Q: The target is an XRE family transcriptional regulator from Bifidobacterium pseudolongum; the stretch used may be one domain of it.
Target sequence: MSETTTVSFRTDREVKEEAKALFESMGMDLSTALNVFLRQSILDNGMPFTIMRERPANIKARRQVDSA
Starting antibody Fv, heavy then light chain, each numbered sequentially: VH: QVQLVQSGAEVRKPGASVKVSCKASGDSINYEPISWVRQAPGQGLEWMGSILSKLDITAYAQKFQGRVTITADESTSTAYMELSSLRSEDTAIYYCARLDFGRLAWGSWGKGTLVTVSS VL: DIQMTQSPSTLSASIGDRVTITCRASEGIFIFVAWYQQKPGKAPKLLIYKASRLQSGAPSRFSGSGSGTDFTLTISSLQPDDFATYYCQQLYKRPLTFGGGTKLEIK

In silico complex, binder last:
């Protein structure tokens, strides 16, 4: 069993609140979503997504490039 | 425009189960959550749970945990809600609704399925 | 669970009136409120999302406001088609709870 610890960081309040609501709408709390990101980053040995300014027109195509 | 087509009215006895379907026409149900909401006669709206089938995520309201099962069939674009151990207070109209992620609101609703539980 | 307290439960008004319906959340939910209209025997229909954004196809006489815990739905000039029951809903934290509803009746 791994020990658990707390991670804290600063972010824009609006970004935090909108992300929370988004993940809640998916059925996850924010901490679960962030833990998924950390684990995927370790598995991929890098950033597990392509950084974009705007949401892509085809969300399905974006998922196919996440292993880089 | 997505239309959500629900299965027809059901009558059940207490202790039985019922399974209601919700078929999306026009596009796949996989990429935005489908939620189930019920409304007892003369009462308000009550969220039961949701499924996001692309990520295999379900969420249930605590009140229904253990009695409700929400599933989806991606090949037919159909979501299902099964409610077991039915009681008379489960008599209600059961709606499916689709979340719009950009709006964070339910912009598409099925017409509802009446489930009547009577002895 | 976040409770959504909606008031009034019943409202009588005349065509042409300005109508205001309120909804209070038991804790802060930022702007993540939707408003729905429901007519007898019909499914709810989305009017307002993110507290103040008008849904495509909804009449411009509907508006929403608020953030945090206190939210309002306003109909600027009541029309015959507006007699219905209205629900607020929070979409900030599961379970995704609704207000108790406001039945808007003709005076």
């Amino acid at each position: 069993m791994s020990e658990t610890t707390t991670v804290s960081f600063r972010t824009d309040r609006e970004v935090k609140e909108e992300a929370k609501a988004l993940f809640e709408s998916m059925g996850m709390d924010l901490s679960t979503a962030l833990n998924v990101f950390l684990r995927q980053s370790i598995l991929d040995n890098g950033m597990p997504f392509t950084i974009m300014r705007e949401r892509p027109a085809n969300i399905k195509a974006r998922r196919q490039v996440d292993s880089a | 425009q997505v239309q959500l087509v629900q299965s027809g009215a059901e009558v059940r006895k207490p202790g039985a189960s019922v399974k209601v379907s919700c078929k999306a026409s026009g596009d796949s149900i996989n990429y935005e959550p489908i939620s189930w909401v019920r409304q007892a006669p003369g009462q308000g709206l009550e969220w039961m749970g949701s499924i996001l089938s692309k990520l295999d995520i379900t969420a249930y309201a605590q009140k229904f945990q253990g009695r409700v099962t929400i599933t989806a069939d991606e090949s037919t674009s159909t979501a299902y809600m099964e409610l077991s151990s039915l009681r008379s207070e489960d008599t209600a109209i059961y709606y499916c609704a689709r979340l719009d992620f950009g709006r964070l609101a339910w912009g598409s609703w099925g017409k509802g399925t009446l489930v009547t539980v009577s002895s | 669970d976040i409770q959504m307290t909606q008031s009034p439960s019943t409202l009588s008004a005349s065509i042409g009136d300005r109508v205001t319906i309120t909804c209070r959340a038991s804790e802060g939910i930022f702007i993540f409120v939707a408003w729905y209209q429901q007519k007898p025997g019909k499914a709810p229909k989305l009017l307002i999302y993110k507290a103040s954004r008008l849904q495509s196809g909804a009449p411009s006489r509907f508006s929403g406001s608020g953030s945090g815990t206190d939210f309002t739905l306003t109909i600027s000039s009541l029309q015959p088609d507006d007699f219905a029951t209205y629900y607020c809903q929070q979409l900030y934290k599961r379970p995704l709870t609704f207000g108790g509803g406001t039945k808007l009746e003709i005076k």
Structures and binding outcomes alike are computed here, estimated from modelled interfaces, and none of it has been measured. The first step pairs heavy Y31W, in CDR-H1, with light K93R, in CDR-L3. Would the two mutations together hurt how this binder sticks to the target?

A: Yes, the pair is predicted to hurt, so the starting design remains the incumbent. The contacts can't say why: neither the start nor the variant settles into a trustworthy modelled pose. Heavy W31 is a larger aromatic than Y31, while light R93 keeps the positive charge of K93, and the two effects aren't separated.

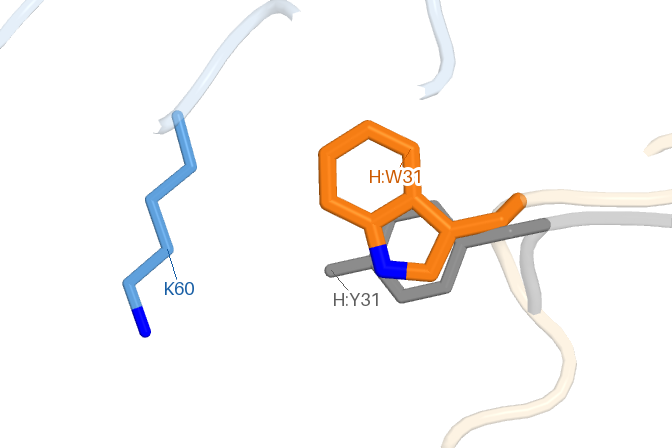
Heavy Y31W near target K60, with the old side chain in gray, the new one in orange and the target residue in blue. Dashes in these pictures mark polar contacts in a single prediction; the discussion ignores those that don't recur across predictions.

Q: Next, light K93Y alone, at the same CDR-L3 position. For binding to the target, is this variant an upgrade or a downgrade?

A: A downgrade, by prediction, and the incumbent stays. This mutation swaps a flexible positive side chain for an uncharged aromatic one. With no reliable pose before or after, there is no contact to blame. All it shows is that removing the lysine's charge isn't enough to help.

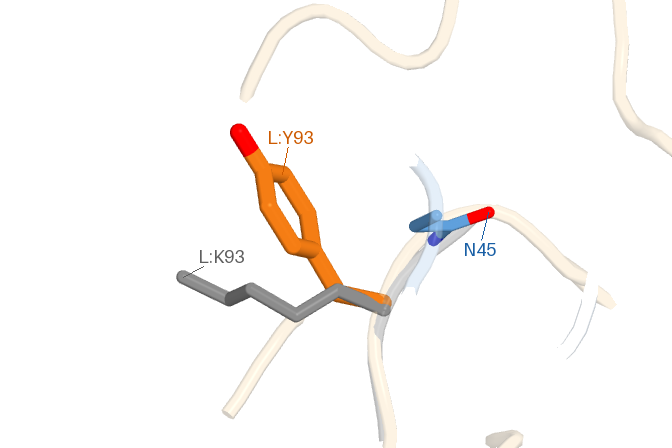
Light K93Y near target N45, with the old binder laid onto the new pose.

Q: Light K50S shortens a side chain in CDR-L2 and removes its positive charge. Does it compromise binding relative to the incumbent?

A: Yes, it is predicted to compromise it, and K50 is kept. Serine is small and neutral, so it can't offer the reach or charge of lysine. Whether that is the cause stays open, because neither model places this residue dependably against the target.

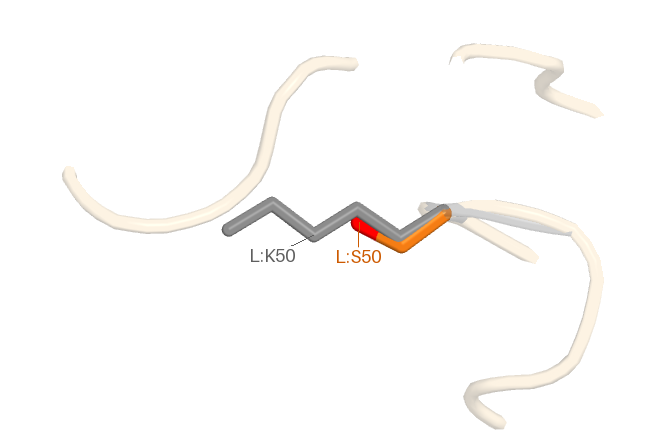
Light K50S, with the old binder laid onto the new pose and no target residue close enough to draw.

Q: The next step joins heavy F101L, in CDR-H3, to light K93E, in CDR-L3. True or false: this variant is predicted to bind the target less tightly than the incumbent does.

A: False; it is predicted to bind more tightly, and both mutations are carried forward. Now contacts appear where the start had none that could be trusted. Heavy L101 lies against target L22 and M26, and light E93 forms a salt bridge with target K20. A negative side chain suits that lysine, probably better than the original positive one would, but the step doesn't show how much each mutation contributes.

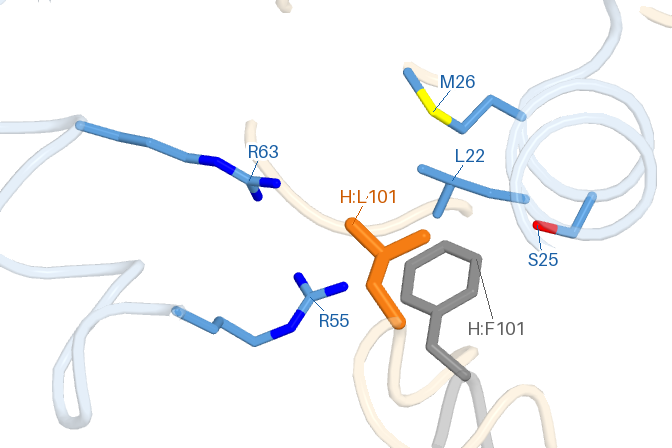
Heavy F101L near target L22, S25, M26, R55 and R63.

Q: With that new incumbent, light F30I changes an aromatic residue in CDR-L1 to a branched aliphatic one. Sort it into one of three bins: stronger binder, weaker binder, or no change.

A: Weaker binder, according to the prediction, so F30 stays. In the incumbent, light F30 rests against target E17. With I30 the model no longer holds a dependable pose. Isoleucine is still greasy but smaller and not aromatic, so lost contact surface is a likely reason.

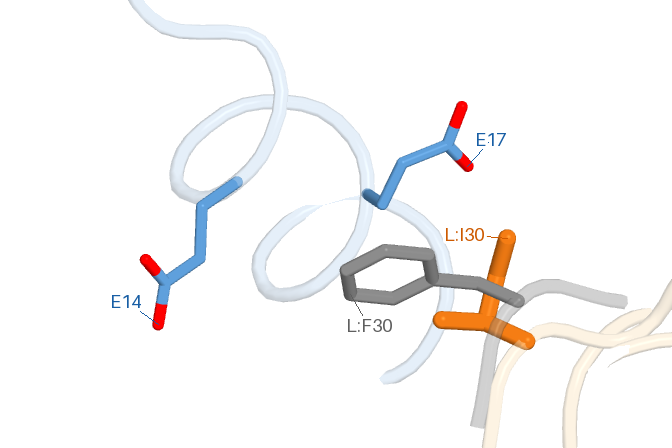
Light F30I near target E14 and E17.

Q: Light R94H, in CDR-L3, replaces a long, positively charged side chain with a shorter ring. Is it deleterious to binding of the target?

A: Yes, strongly deleterious by prediction, and R94 is retained. This arginine does several jobs in the incumbent. Its side chain makes a salt bridge with target E24 and a hydrogen bond to the backbone of target G27, its own backbone hydrogen-bonds to E24, and it also lies against E24, G27 and M28. None of this is reliably modelled with H94, which is shorter and usually carries little charge, so it probably can't replace the arginine.

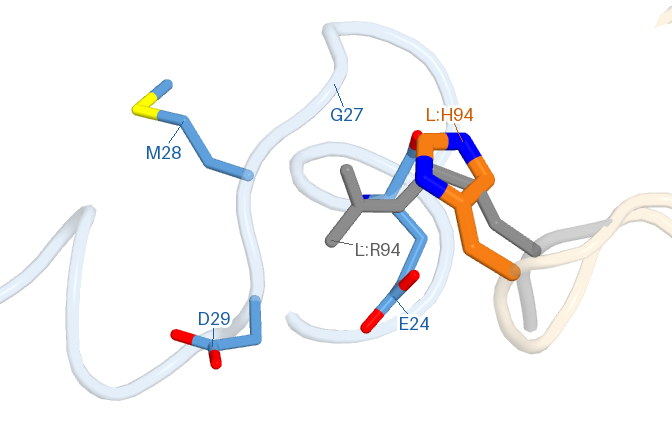
Light R94H near target E24, G27, M28 and D29.

Q: Now heavy L52Q, in CDR-H2, comes together with light R94Q. Would this pair hurt how the binder sticks to the target?

A: Yes, it's predicted to hurt, and neither mutation is kept. Heavy L52 had been in contact with target M26, and light R94 had its links to E24, G27 and M28; the variant has no trustworthy pose for either replacement. Glutamine is polar where L52 was greasy, and uncharged where R94 paired with an acid. Both changes look unfavorable, but their shares can't be split.

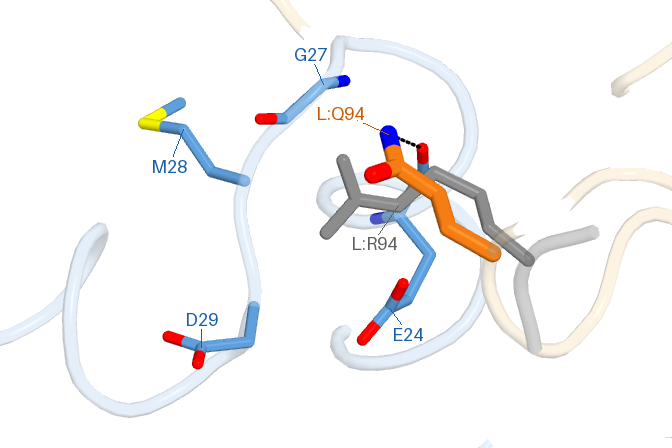
Light R94Q near target E24, G27, M28 and D29.

Q: Heavy E32Y, in CDR-H1, is paired with heavy R103L, in CDR-H3. For binding to the target, is this variant an upgrade or a downgrade?

A: Neither; it's predicted to be a sideways move, and the incumbent stays. Each mutation removes a charge, yet none of the four side chains, old or new, keeps a consistent contact with the target. That probably explains why so large a chemical change matters so little.

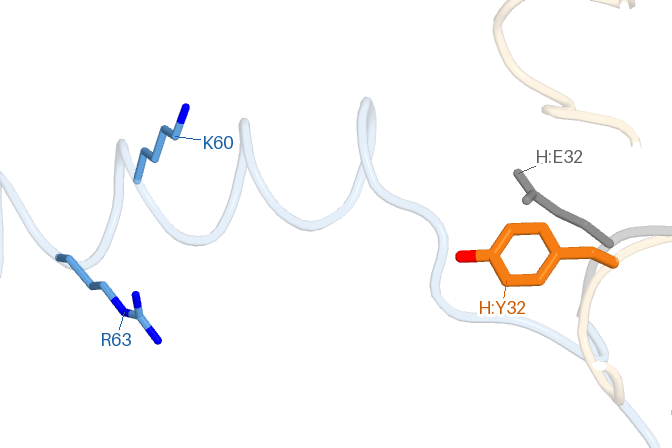
Heavy E32Y near target K60 and R63.

Q: Heavy I57L, in CDR-H2, exchanges one aliphatic side chain for another of the same size. Does it compromise binding relative to the incumbent?

A: No, it is predicted to match it, though the incumbent keeps I57. Both side chains sit against target G27 and M28, as expected for two greasy residues of equal bulk. A contact between heavy P33 and target M26 disappears in the variant, without a visible penalty overall.

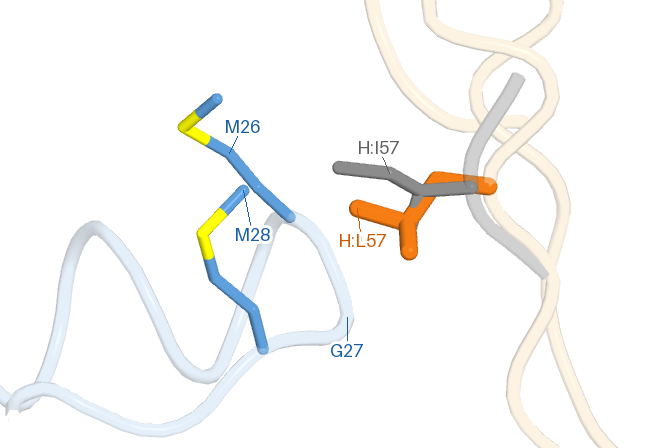
Heavy I57L near target M26, G27 and M28.

Q: Heavy P33F, in CDR-H1, is combined with heavy L101V, in CDR-H3. True or false: this variant is predicted to bind the target less tightly than the incumbent does.

A: True; it is predicted to bind far less tightly, and both mutations are dropped. P33 had met target M26, while L101 had covered L22 and M26. The variant offers no dependable pose at either position. One side chain grows and the other shrinks, so the greasy fit around M26 may be upset from both sides, but the pair leaves the main culprit unknown.

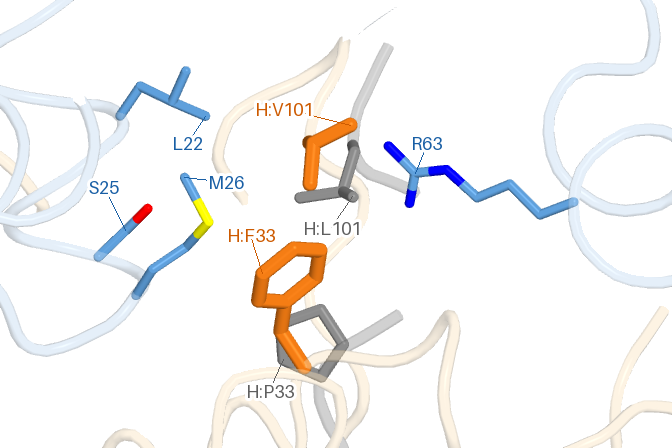
Heavy P33F and heavy L101V near target L22, S25, M26 and R63.

Q: Two neighbors in CDR-L3 change next: light Y92M and light E93Q. Stronger binder, weaker binder, or no change?

A: Weaker binder, the prediction says, so Y92 and E93 remain. Light Y92 had a hydrogen bond to target E17 and lay against E17 and K20; light E93 had its salt bridge with K20. Methionine lacks tyrosine's hydroxyl and glutamine lacks glutamate's charge, so the polar links are probably weakened. The variant's pose is too uncertain to confirm that, or to divide the loss.

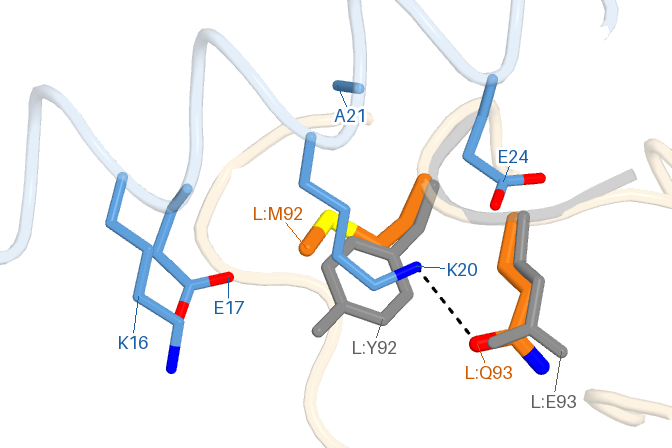
Light Y92M and light E93Q near target K16, E17, K20, A21 and E24.

Q: Heavy N30Y, in CDR-H1, arrives with heavy L52F, in CDR-H2. Is the pair deleterious to binding of the target?

A: No; it is predicted to be advantageous, and both mutations join the incumbent. Heavy F52 keeps the contact with target M26 that L52 had, and its larger aromatic ring may cover the methionine better. Position 30 has no steady target contact as either N or Y. Heavy P33 loses its touch on M26, so the contact list alone doesn't explain the gain, and the two mutations aren't tested apart.

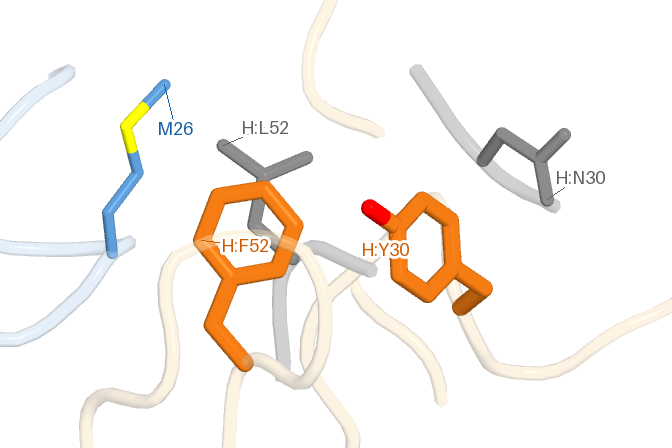
Heavy N30Y and heavy L52F near target M26.

Q: Three mutations now: heavy L55R in CDR-H2, light F32H in CDR-L1 and light R94I in CDR-L3. Would they hurt how this binder sticks to the target?

A: Yes, they're predicted to hurt badly, and none is kept. Heavy L55 only grazed target M26 and M28, but light F32 lay against E17, E18 and A21, and light R94 held E24 and G27. The variant has no reliable pose for the replacements. Isoleucine can't form a salt bridge, so losing R94 is a plausible part of the damage; the rest can't be assigned.

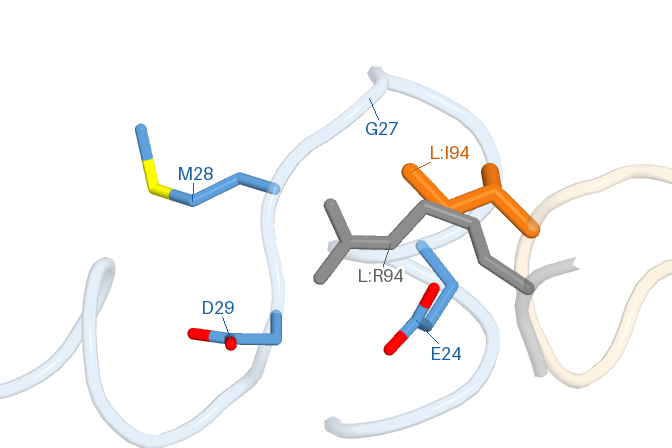
Light R94I near target E24, G27, M28 and D29.

Q: Heavy L101Y puts a large, polar-tipped aromatic into CDR-H3. For binding to the target, is it an upgrade or a downgrade?

A: A downgrade, by prediction, so L101 stays. Leucine sits firmly against target L22 and M26. Tyrosine makes only slight contact with them and with R63, and light R94 loses its packing against E24. The bulkier, more polar side chain probably fits this greasy spot less well.

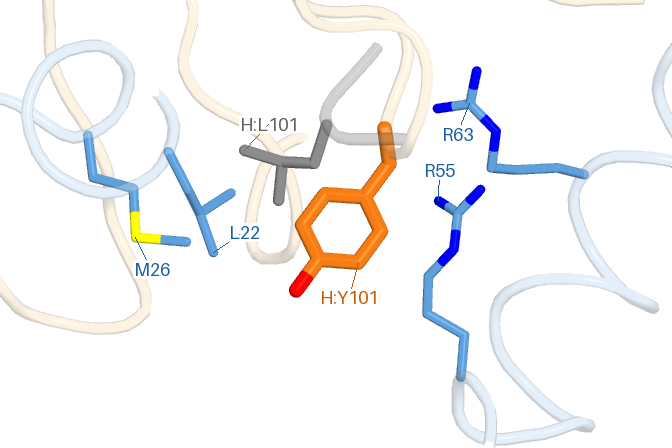
Heavy L101Y near target L22, M26, R55 and R63, with the old binder laid onto the new pose.

Q: Heavy L104F, in CDR-H3, is joined by light R94H. Does the pair compromise binding relative to the incumbent?

A: Yes, it is predicted to compromise it severely, and the incumbent is unchanged. Heavy L104 had covered target A21 and L22, and light R94 had its salt bridge with E24 and its bond to the G27 backbone; neither replacement is placed dependably. R94H alone was already predicted to be very costly, so this step says little about L104F.

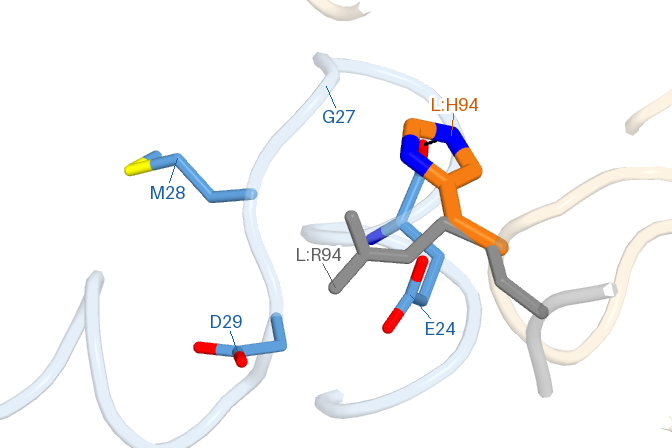
Light R94H, from the step shared with heavy L104F, near target E24, G27, M28 and D29.

Q: Light L91I, in CDR-L3, moves a branch on a greasy side chain. True or false: the variant is predicted to bind the target less tightly than the incumbent does.

A: False; binding is predicted to be roughly equal, and L91 is kept. The leucine just brushes target A21, whereas I91 settles against S25. Meanwhile light R94 loses its packing against E24. A small gain and a small loss may cancel.

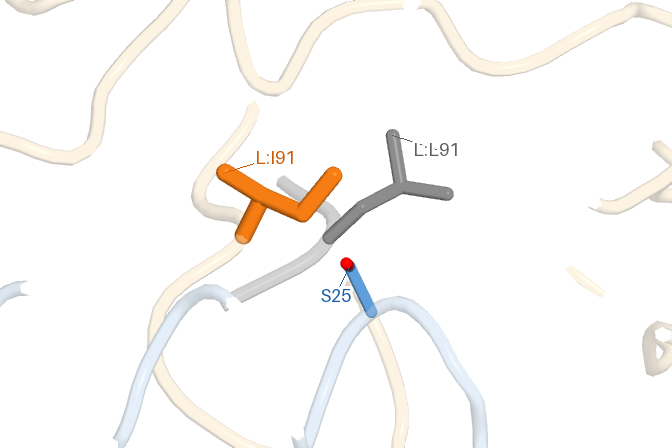
Light L91I near target S25.

Q: Light L96F, also in CDR-L3, trades an aliphatic side chain for a larger aromatic one. Stronger binder, weaker binder, or no change?

A: Stronger binder, as predicted, and F96 is carried forward. L96 had no lasting target contact, while F96 lies against target E24 and S25. Its greater size probably lets it reach them. Light R94 gives up its packing against E24, but the overall prediction still favors the change.

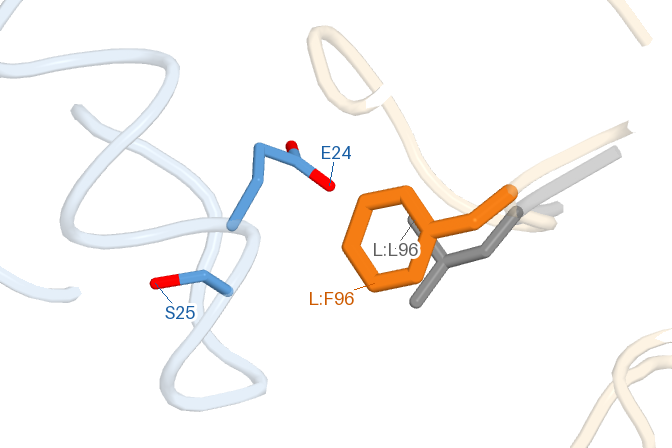
Light L96F near target E24 and S25.

Q: Three CDR-H3 mutations come together: heavy L99N, heavy W106H and heavy G107D. Is the set deleterious to binding of the target?

A: No; it is predicted to be advantageous, and all three are carried forward. Heavy L99 had sat against target S25, and N99 hydrogen-bonds to it instead, a reasonable match for a polar serine. Positions 106 and 107 have no steady target contact before or after. Heavy L101 also gains contact with S25, and light R94 regains its packing against E24. The credit can't be divided among the three.

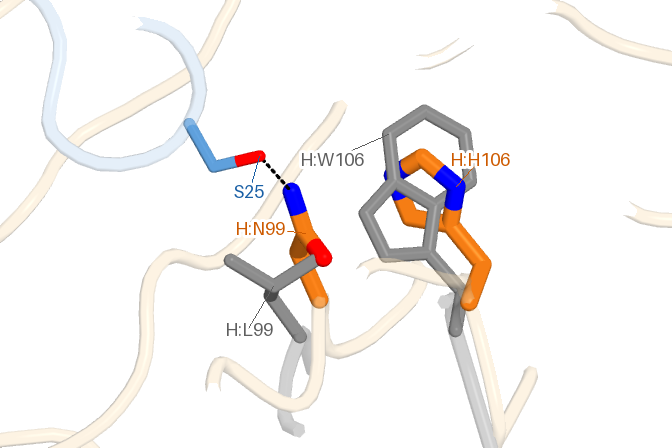
Heavy L99N and heavy W106H near target S25.

Q: Which design stands best overall, and what does it carry?

A: The incumbent from that step, predicted to bind far better than the start, with an interface now modelled confidently. It carries heavy N30Y, L52F, L99N, F101L, W106H and G107D, and light K93E and L96F.
Best design, heavy then light chain: VH: QVQLVQSGAEVRKPGASVKVSCKASGDSIYYEPISWVRQAPGQGLEWMGSIFSKLDITAYAQKFQGRVTITADESTSTAYMELSSLRSEDTAIYYCARNDLGRLAHDSWGKGTLVTVSS VL: DIQMTQSPSTLSASIGDRVTITCRASEGIFIFVAWYQQKPGKAPKLLIYKASRLQSGAPSRFSGSGSGTDFTLTISSLQPDDFATYYCQQLYERPFTFGGGTKLEIK

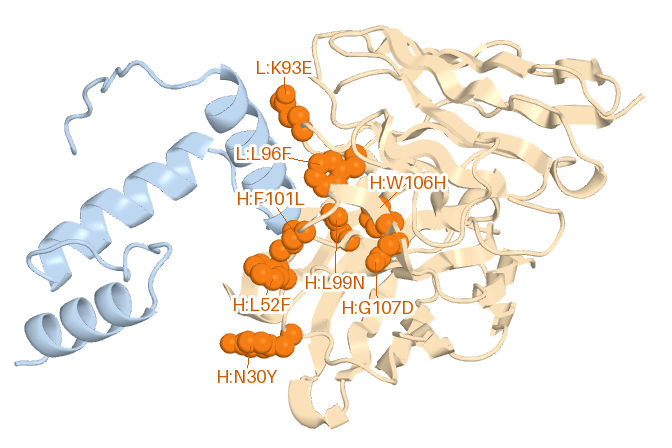
The whole final complex, target pale blue and binder pale orange, with side chains that differ from the start as orange spheres.

Q: So what does this target want from a binder?

A: The predictions favor a binder that matches charges along the target's helix and covers the greasy patch at its end. Light R94 is the clearest anchor: it needs a long, positive side chain for target E24 and G27. Histidine alone was predicted to be very costly there, and glutamine and isoleucine also lost, though alongside other mutations. Light 93 favors a negative residue facing target K20; arginine, tyrosine and glutamine all fared worse, two of them in pairs. Light Y92 adds a hydrogen bond to E17, and light K50 pairs with E18 in the final model, which fits the predicted loss with serine.

Aromatic residues suit light 30, 32 and 96, beside E17, A21 and S25 among others, although the case for F32 rests on a combined step. On the heavy chain, greasy side chains at 52, 57, 101 and 104 cover L22, M26 and their neighbors. Leucine is the best supported choice at 101, isoleucine and leucine look interchangeable at 57, and phenylalanine at 52 is promising but not isolated. Asparagine at heavy 99 suits S25, with the same caution.

What to avoid, then, is removing the charge at light 94 or light 93, putting tyrosine at heavy 101, or trimming light F30. Heavy 32 and 103, which lack steady contacts, appear tolerant and are less promising places to look for gains.